The target is the bacterial toxin ParE1.

Target sequence: MHKSKYKLSKLAQAHLHKIKNYTVINFSQMQWNSYKDTLLTGFQMLAENPAVGRSCNDIYQNGFYFPIGKHTAYFTKEDGFILVVAVLGQSQLPQNHLR

Starting binder sequence: MKVTLKDLETLIKESKKTIKSEIAYVKRVKHKDPDEYKKRLSELKDLKESLRILKRLYRKKAAQ

Predicted starting complex, target first:
């Protein structure tokens, strides 16, 4: 039996680059290293448990989402893997990052 | 690359931290911005349900 995998779309990779840049500029490289690990752990959890995703068919046909940390992973269920199509902030206003 | 109990514990800890921050923010905007307040309550509801799901996954894996 093969272990479940995740893949990141080009758009999701771009979102992660934006989150990295924001985190390093406003906090530190060390905080990004820790938060990146949390995000990747969350993607792997979704790959192993895709049924926990909530449907968002109104946005993506056969799309699902689940919050991870301060972001929400949007993904589709594929044959043998999940495809993370977007990683968007739940609270992206500057005042949410000041506290 | 199998998610461990420690991995789920990390996700749960981070989820609790996010919920705590959101509750504090919701209190600050409640009387200042009704539209933002409503949006954040909906997001907080989703966050709390997701925490329940993570805890369920933890208990299920711990029982294996």
């Amino acid at each position: 039996m093969h272990k479940s995998k995740y893949k990141l779309s080009k758009l999701a990779q771009a979102h992660l680059h934006k989150i990295k840049n924001y985190t390093v500029i406003n906090f530190s490289q060390m905080q990004w290293n820790s938060y990146k690990d949390t995000l990747l752990t969350g993607f792997q959890m979704l790959a192993e448990n895709p049924a926990v995703g909530r449907s968002c068919n109104d946005i993506y046909q056969n799309g699902f989402y689940f919050p991870i940390g301060k972001h929400t992973a949007y993904f589709t269920k594929e044959d043998g893997f999940i495809l993370v199509v977007a990683v968007l902030g739940q609270s992206q206003l500057p005042q949410n990052h000041l506290r | 690359m199998k998610v461990t109990l420690k991995d789920l514990e990390t996700l749960i800890k981070e989820s609790k931290k996010t919920i705590k921050s959101e509750i504090a923010y919701v209190k600050r905007v409640k009387h200042k911005d009704p539209d933002e307040y409503k949006k954040r309550l909906s997001e907080l509801k989703d966050l709390k349900e997701s925490l329940r799901i993570l805890k369920r996954l933890y208990r299920k894996k711990a029982a294996q």

Every structure and outcome here comes from computational prediction, with nothing measured in a laboratory.

## Positions 3 and 57

With asparagine in place of the binder's Val3 and glutamine in place of Leu57, how does the design compare with the starting one? It is predicted to bind far worse, and no reliable complex emerges. Val3 rests against the target's Gln44, Met45 and Glu48, and Leu57 against Met45, Asn49 and Val52. Polar amides probably cover this partly greasy patch poorly, though neither substitution can be singled out.

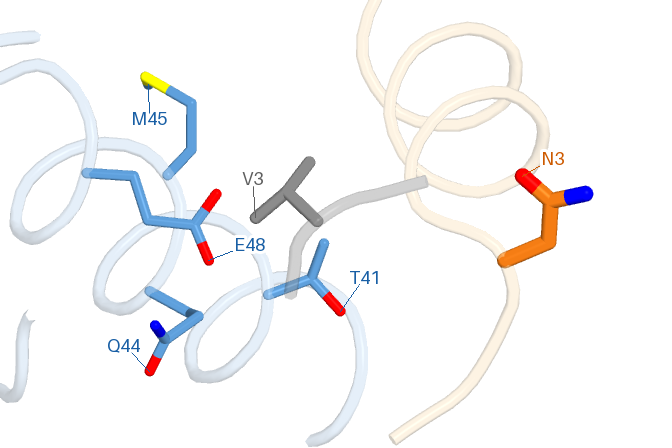
Asparagine in place of Val3, overlaid on the earlier pose near Thr41, Gln44, Met45 and Glu48, with the old side chain gray, the new one orange and target residues blue. These views use one predicted model apiece and draw its polar contacts as dashes; the description keeps to bonds found in a majority of the models.

## Positions 11 and 22

Would valine in place of Leu11 and phenylalanine in place of Glu22 compromise the binder's hold? Yes, severely: the prediction finds no dependable pose. Leu11, in the first helix, lies against the target's Thr41, Gly42 and Met45, while Glu22 has no consistent contact. Valine may be too short, although the phenylalanine could also contribute.

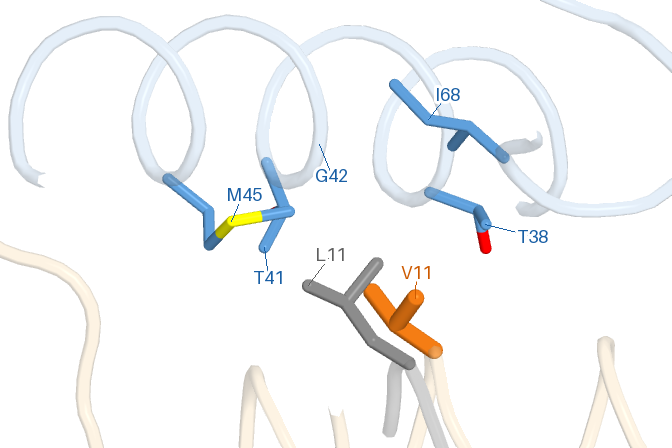
Valine in place of Leu11, near the target's Thr38, Thr41, Gly42, Met45 and Ile68.

## Positions 7 and 10

How would serine in place of Asp7 and tyrosine in place of Thr10 change engagement with the target? Predicted engagement weakens sharply, leaving the pose uncertain. Asp7 leans on the target's Thr41, and Thr10 only grazes Thr38. Either the lost aspartate or the bulky new ring could be responsible.

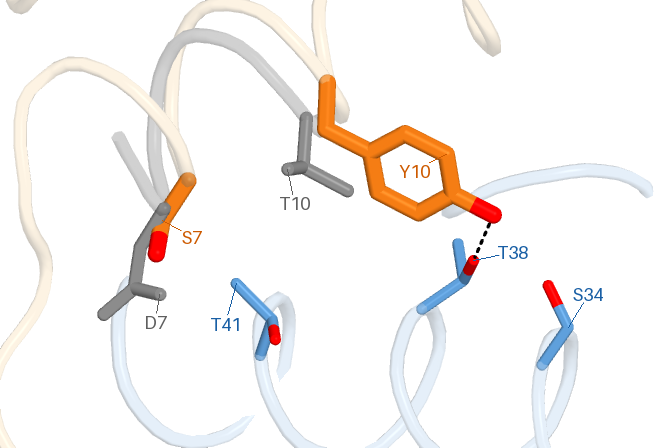
Serine in place of Asp7 and tyrosine in place of Thr10, near the target's Ser34, Thr38 and Thr41.

## Position 1

In the model, does serine in place of Met1 tighten or loosen the complex? It tightens it, and this design becomes the incumbent, the best so far. Met1 makes a backbone hydrogen bond to the target's Gln44, whereas Ser1 bonds to Glu48. A small polar residue plausibly suits that carboxylate, outweighing the contact that the binder's Leu57 loses with Val52.

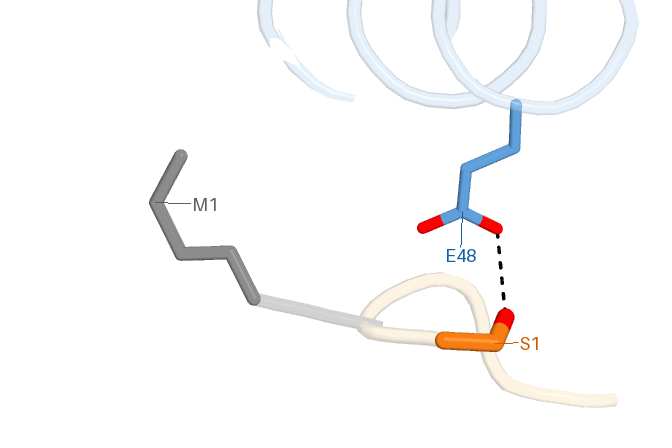
Serine in place of Met1 near the target's Glu48, with the old binder overlaid on the new pose.

## Position 50

With tyrosine in place of Ser50, how does the binder compare with the incumbent? It is predicted to bind worse. The ring, on the second helix, keeps serine's contacts with the target's Phe66 and Pro67 and adds a hydrogen bond to Arg54. However, the binder's Arg40 stops resting on Ser91, and its Asp46 loses a hydrogen bond to Tyr65, suggesting that the bulk nudges the helix away.

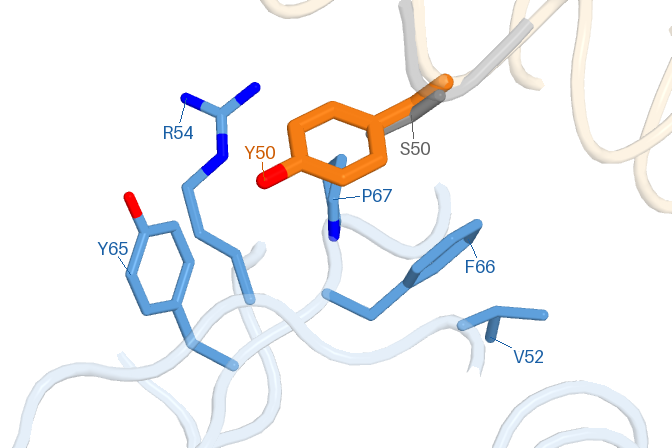
Tyrosine in place of Ser50, near the target's Val52, Arg54, Tyr65, Phe66 and Pro67.

## Positions 40 and 50

Would tyrosine in place of Arg40 and aspartate in place of Ser50 compromise the hold? Yes, greatly, according to the model. Asp50 gains a salt bridge to the target's Arg54, but Tyr40 finds no steady partner where arginine bonded to Ser91. The binder's Asp46 also loses its bond to Tyr65. The new charge pair evidently cannot rescue this combination.

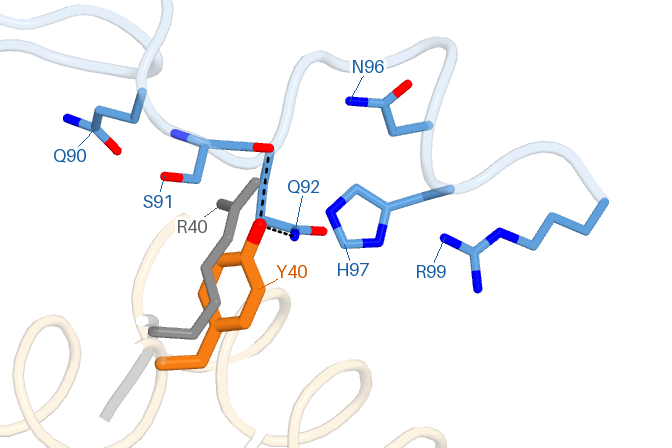
Tyrosine in place of Arg40, near the target's Gln90, Ser91, Gln92 and Asn96.

## Positions 11 and 47

How would asparagine in place of Leu11 and phenylalanine in place of Leu47 change engagement? It weakens drastically in the prediction, with no trustworthy pose. Asparagine puts a polar group where leucine covers the target's Met45, and phenylalanine may crowd Pro67, against which Leu47 sits. Either could do the damage.

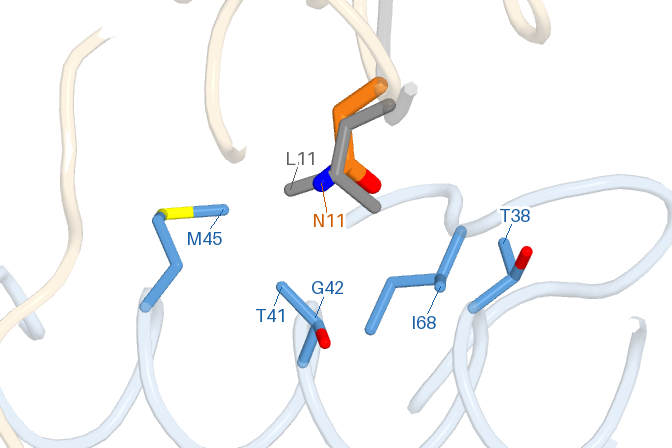
Asparagine in place of Leu11, near the target's Thr38, Thr41, Gly42, Met45 and Ile68.

## Positions 11 and 40

Do isoleucine in place of Leu11 and tryptophan in place of Arg40 tighten or loosen the modelled complex? They loosen it. Ile11 retains the target's Thr41 but misses Gly42 and Met45, so shape may matter as well as greasiness. Trp40 lies against Ser91 and Gln92 without arginine's hydrogen bond, which could also cost something. The binder's Leu57 regains Val52, to no net benefit.

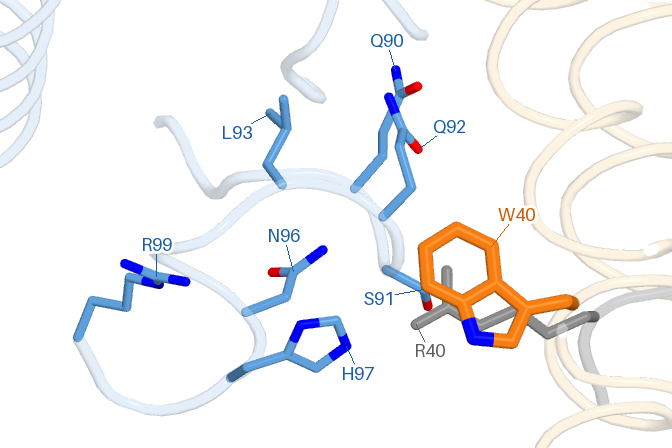
Tryptophan in place of Arg40, near the target's Gln90, Ser91, Gln92 and Leu93.

## Position 11

With only alanine in place of Leu11, how does the binder compare with the incumbent? It is expected to bind far worse, and the model cannot place it with confidence. This isolates Leu11 as important. A methyl group presumably cannot span the target's Thr41, Gly42 and Met45, where glycine's lack of a side chain leaves room for leucine.

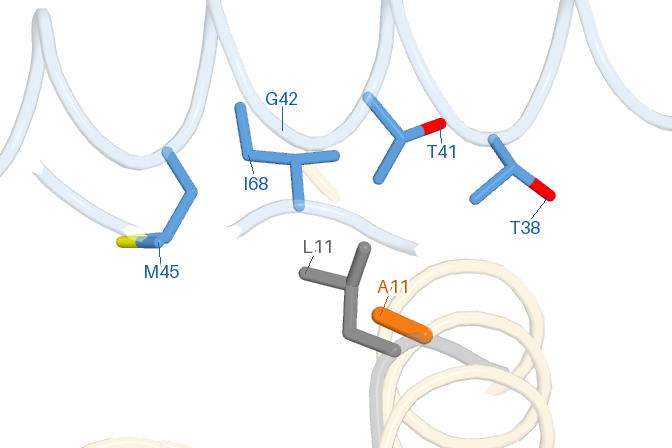
Alanine in place of Leu11, near the target's Thr38, Thr41, Gly42, Met45 and Ile68.

## Positions 29 and 50

Would methionine in place of Val29 and isoleucine in place of Ser50 compromise the hold? Yes, the predicted loss is large. Neither residue at position 29 consistently touches the target. Ile50 adds the target's Arg54 to serine's Phe66 and Pro67, and the binder's Asp46 settles against Tyr65. These gains do not explain the result, though crowding at position 50 is possible.

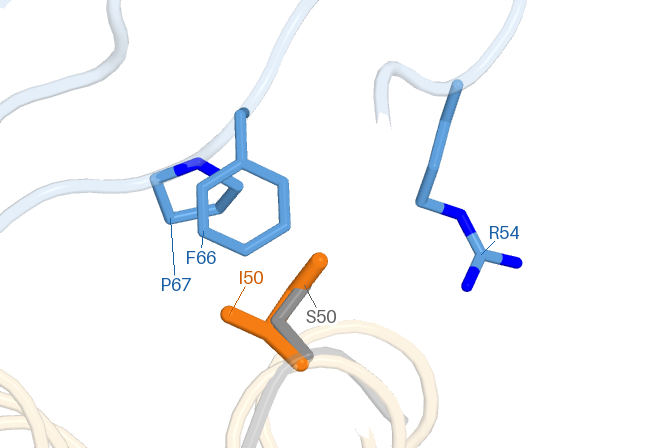
Isoleucine in place of Ser50, near the target's Arg54, Phe66 and Pro67.

## Positions 54 and 57

How would phenylalanine in place of Leu54 and glutamine in place of Leu57 change engagement? Computed engagement falls steeply, and no credible pose remains. Leu54 meets the target's Phe66, where a ring may not fit, and Leu57 covers Met45 and Asn49. Both designs containing Gln57 fare badly, which casts suspicion on it without isolating it.

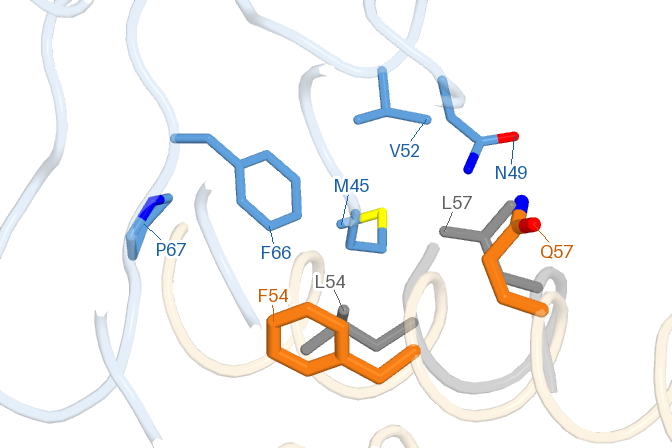
Phenylalanine in place of Leu54 and glutamine in place of Leu57, near the target's Met45, Asn49, Val52, Phe66 and Pro67.

## Position 50 again

In the model, does glutamine in place of Ser50 tighten or loosen the complex? It loosens it. Glutamine touches the same target residues, Phe66 and Pro67, while the binder's Arg40 no longer rests against Ser91. As with tyrosine, the longer side chain seems to disturb how the helix sits.

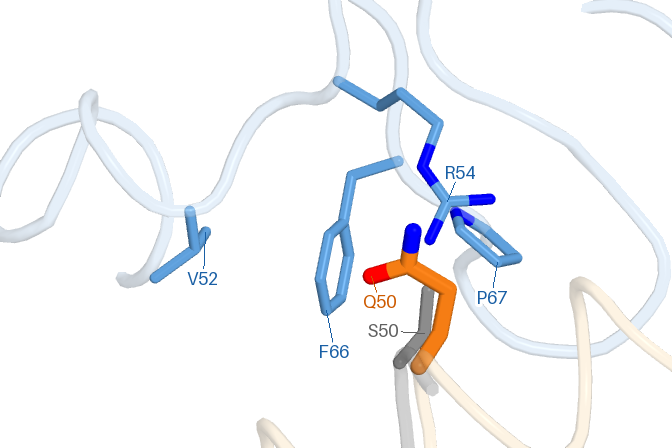
Glutamine in place of Ser50, near the target's Val52, Arg54, Phe66 and Pro67.

## Position 7

With only serine in place of Asp7, how does the binder compare with the incumbent? It is predicted to bind better and becomes the new incumbent, keeping Ser1. Serine merely brushes the target's Thr41, so the gain may come from removing bulk or charge. This points to Tyr10 as the likelier problem in the earlier pairing.

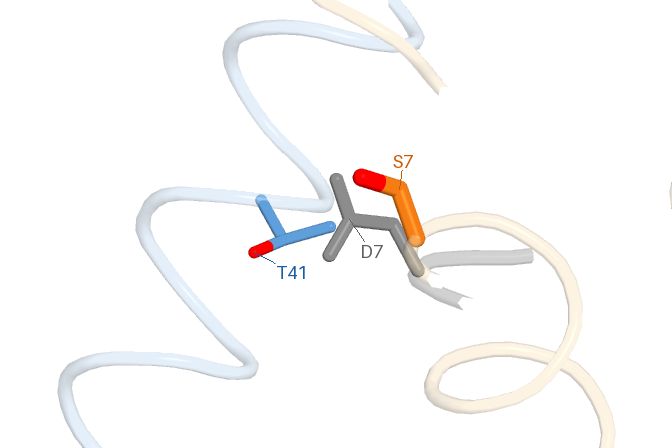
Serine in place of Asp7, near the target's Thr41.

## Positions 2 and 40

Would histidine in place of Lys2 and alanine in place of Arg40 compromise the hold? Probably not; the predicted hold is about the same, and the incumbent stays. His2 keeps lysine's contact with the target's Gln44 and its backbone bond to Glu48, and also touches Lys3. Ala40 gives up Ser91, but the binder's Tyr25 and Glu43 engage that residue, and its Thr18 meets Lys70. Such gains may offset the missing arginine.

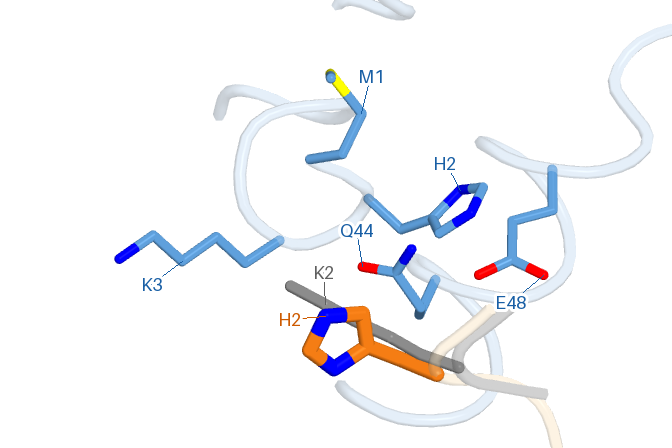
Histidine in place of Lys2, near the target's Lys3, Gln44 and Glu48.

## Positions 43 and 50

How would histidine in place of Glu43 and alanine in place of Ser50 change engagement? Predicted engagement strengthens, and both substitutions join the incumbent. Glu43 hardly reaches the target's Ser91, whereas His43 lies against Gln90 and hydrogen bonds to it. Ala50 keeps Phe66 and Pro67, nonpolar neighbours that should suit a methyl group. The binder's Arg40 also gains contact with Gln90, and its Asp46 with Tyr65. The credit cannot be divided between the two substitutions.

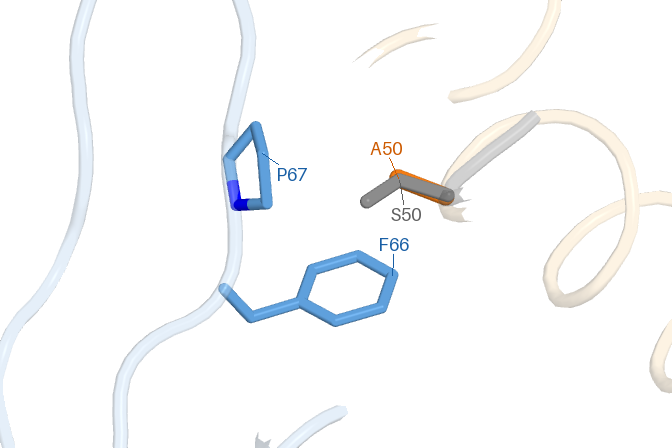
Alanine in place of Ser50, near the target's Phe66 and Pro67.

## Position 7 again

Does isoleucine in place of Ser7 tighten or loosen the modelled complex? It loosens it greatly. Isoleucine presses on the target's Thr41, and the binder's Leu57 recovers Val52. Yet the binder's Lys2 and Val3 both lose Gln44, and its Asp46 no longer rests on Tyr65. Together with the aspartate result, this suggests that there is little room beside Thr41.

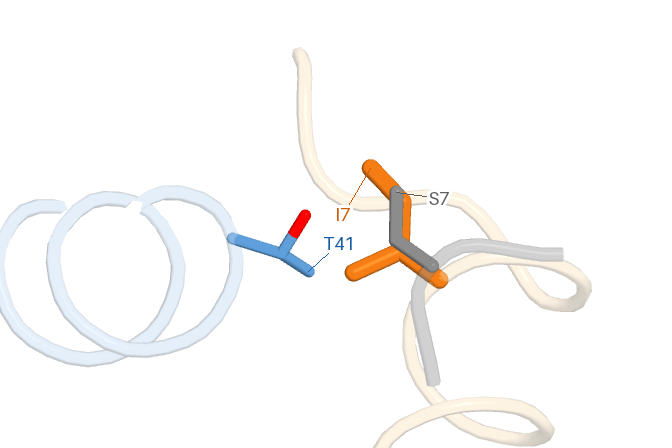
Isoleucine in place of Ser7, near the target's Thr41.

## Position 50 once more

With glycine in place of Ala50, how does the binder compare with the incumbent? It is predicted to bind comparably, so alanine stays. Glycine only skims the target's Phe66 and Pro67, and the binder's Arg40 loses Gln90. Staying small here appears to matter more than making contact.

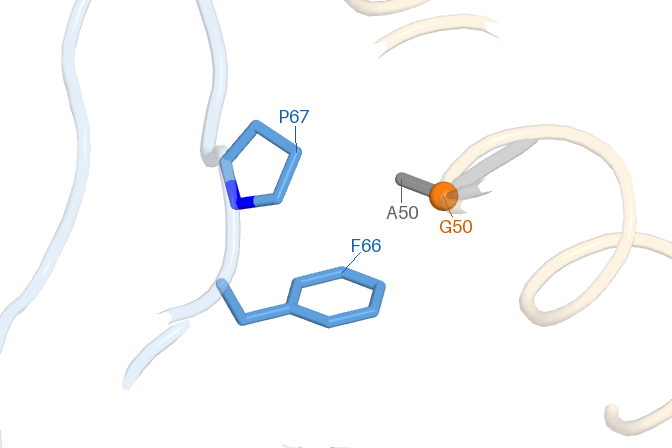
Glycine in place of Ala50, near the target's Phe66 and Pro67.

## What ParE1 asks of a binder

The best design carries Ser1, Ser7, His43 and Ala50. It has a confidently modelled interface and is predicted to bind far better than the starting design.

Final binder sequence: SKVTLKSLETLIKESKKTIKSEIAYVKRVKHKDPDEYKKRLSHLKDLKEALRILKRLYRKKAAQ

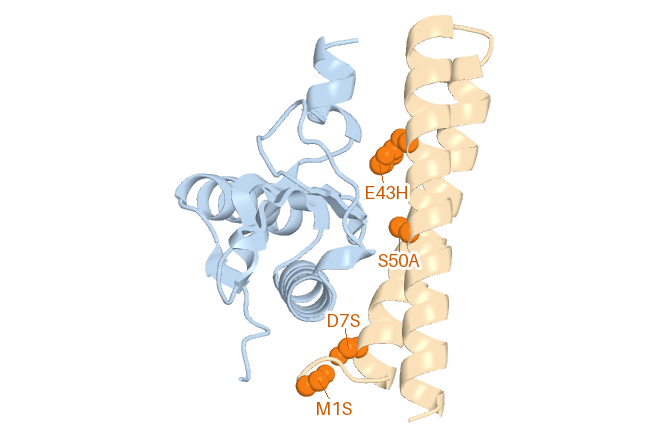
The final complex, with the target pale blue, the binder pale orange and the side chains that differ from the start as orange spheres.

The predictions favor nonpolar cover for two target patches. Around Met45 sit the binder's Val3, Leu11 and Leu57, with the clearest evidence for leucine at position 11. Against Phe66 and Pro67 sit its Leu47, Ala50, Ile53 and Leu54, although the individual importance of the three larger residues is untested.

Around these patches, the favored design makes polar contacts: the binder's first three residues with the target's Glu48, Thr18 with the backbone of Gly69, His43 with Gln90, and Asp46 with Arg54 and Tyr65.

The predictions also favor small side chains at binder positions 7 and 50, with serine at the first and alanine or glycine at the second. They argue against shortening Leu11, against making the nonpolar residues polar, and against adding bulk at those two tight positions, even when it brings new contacts.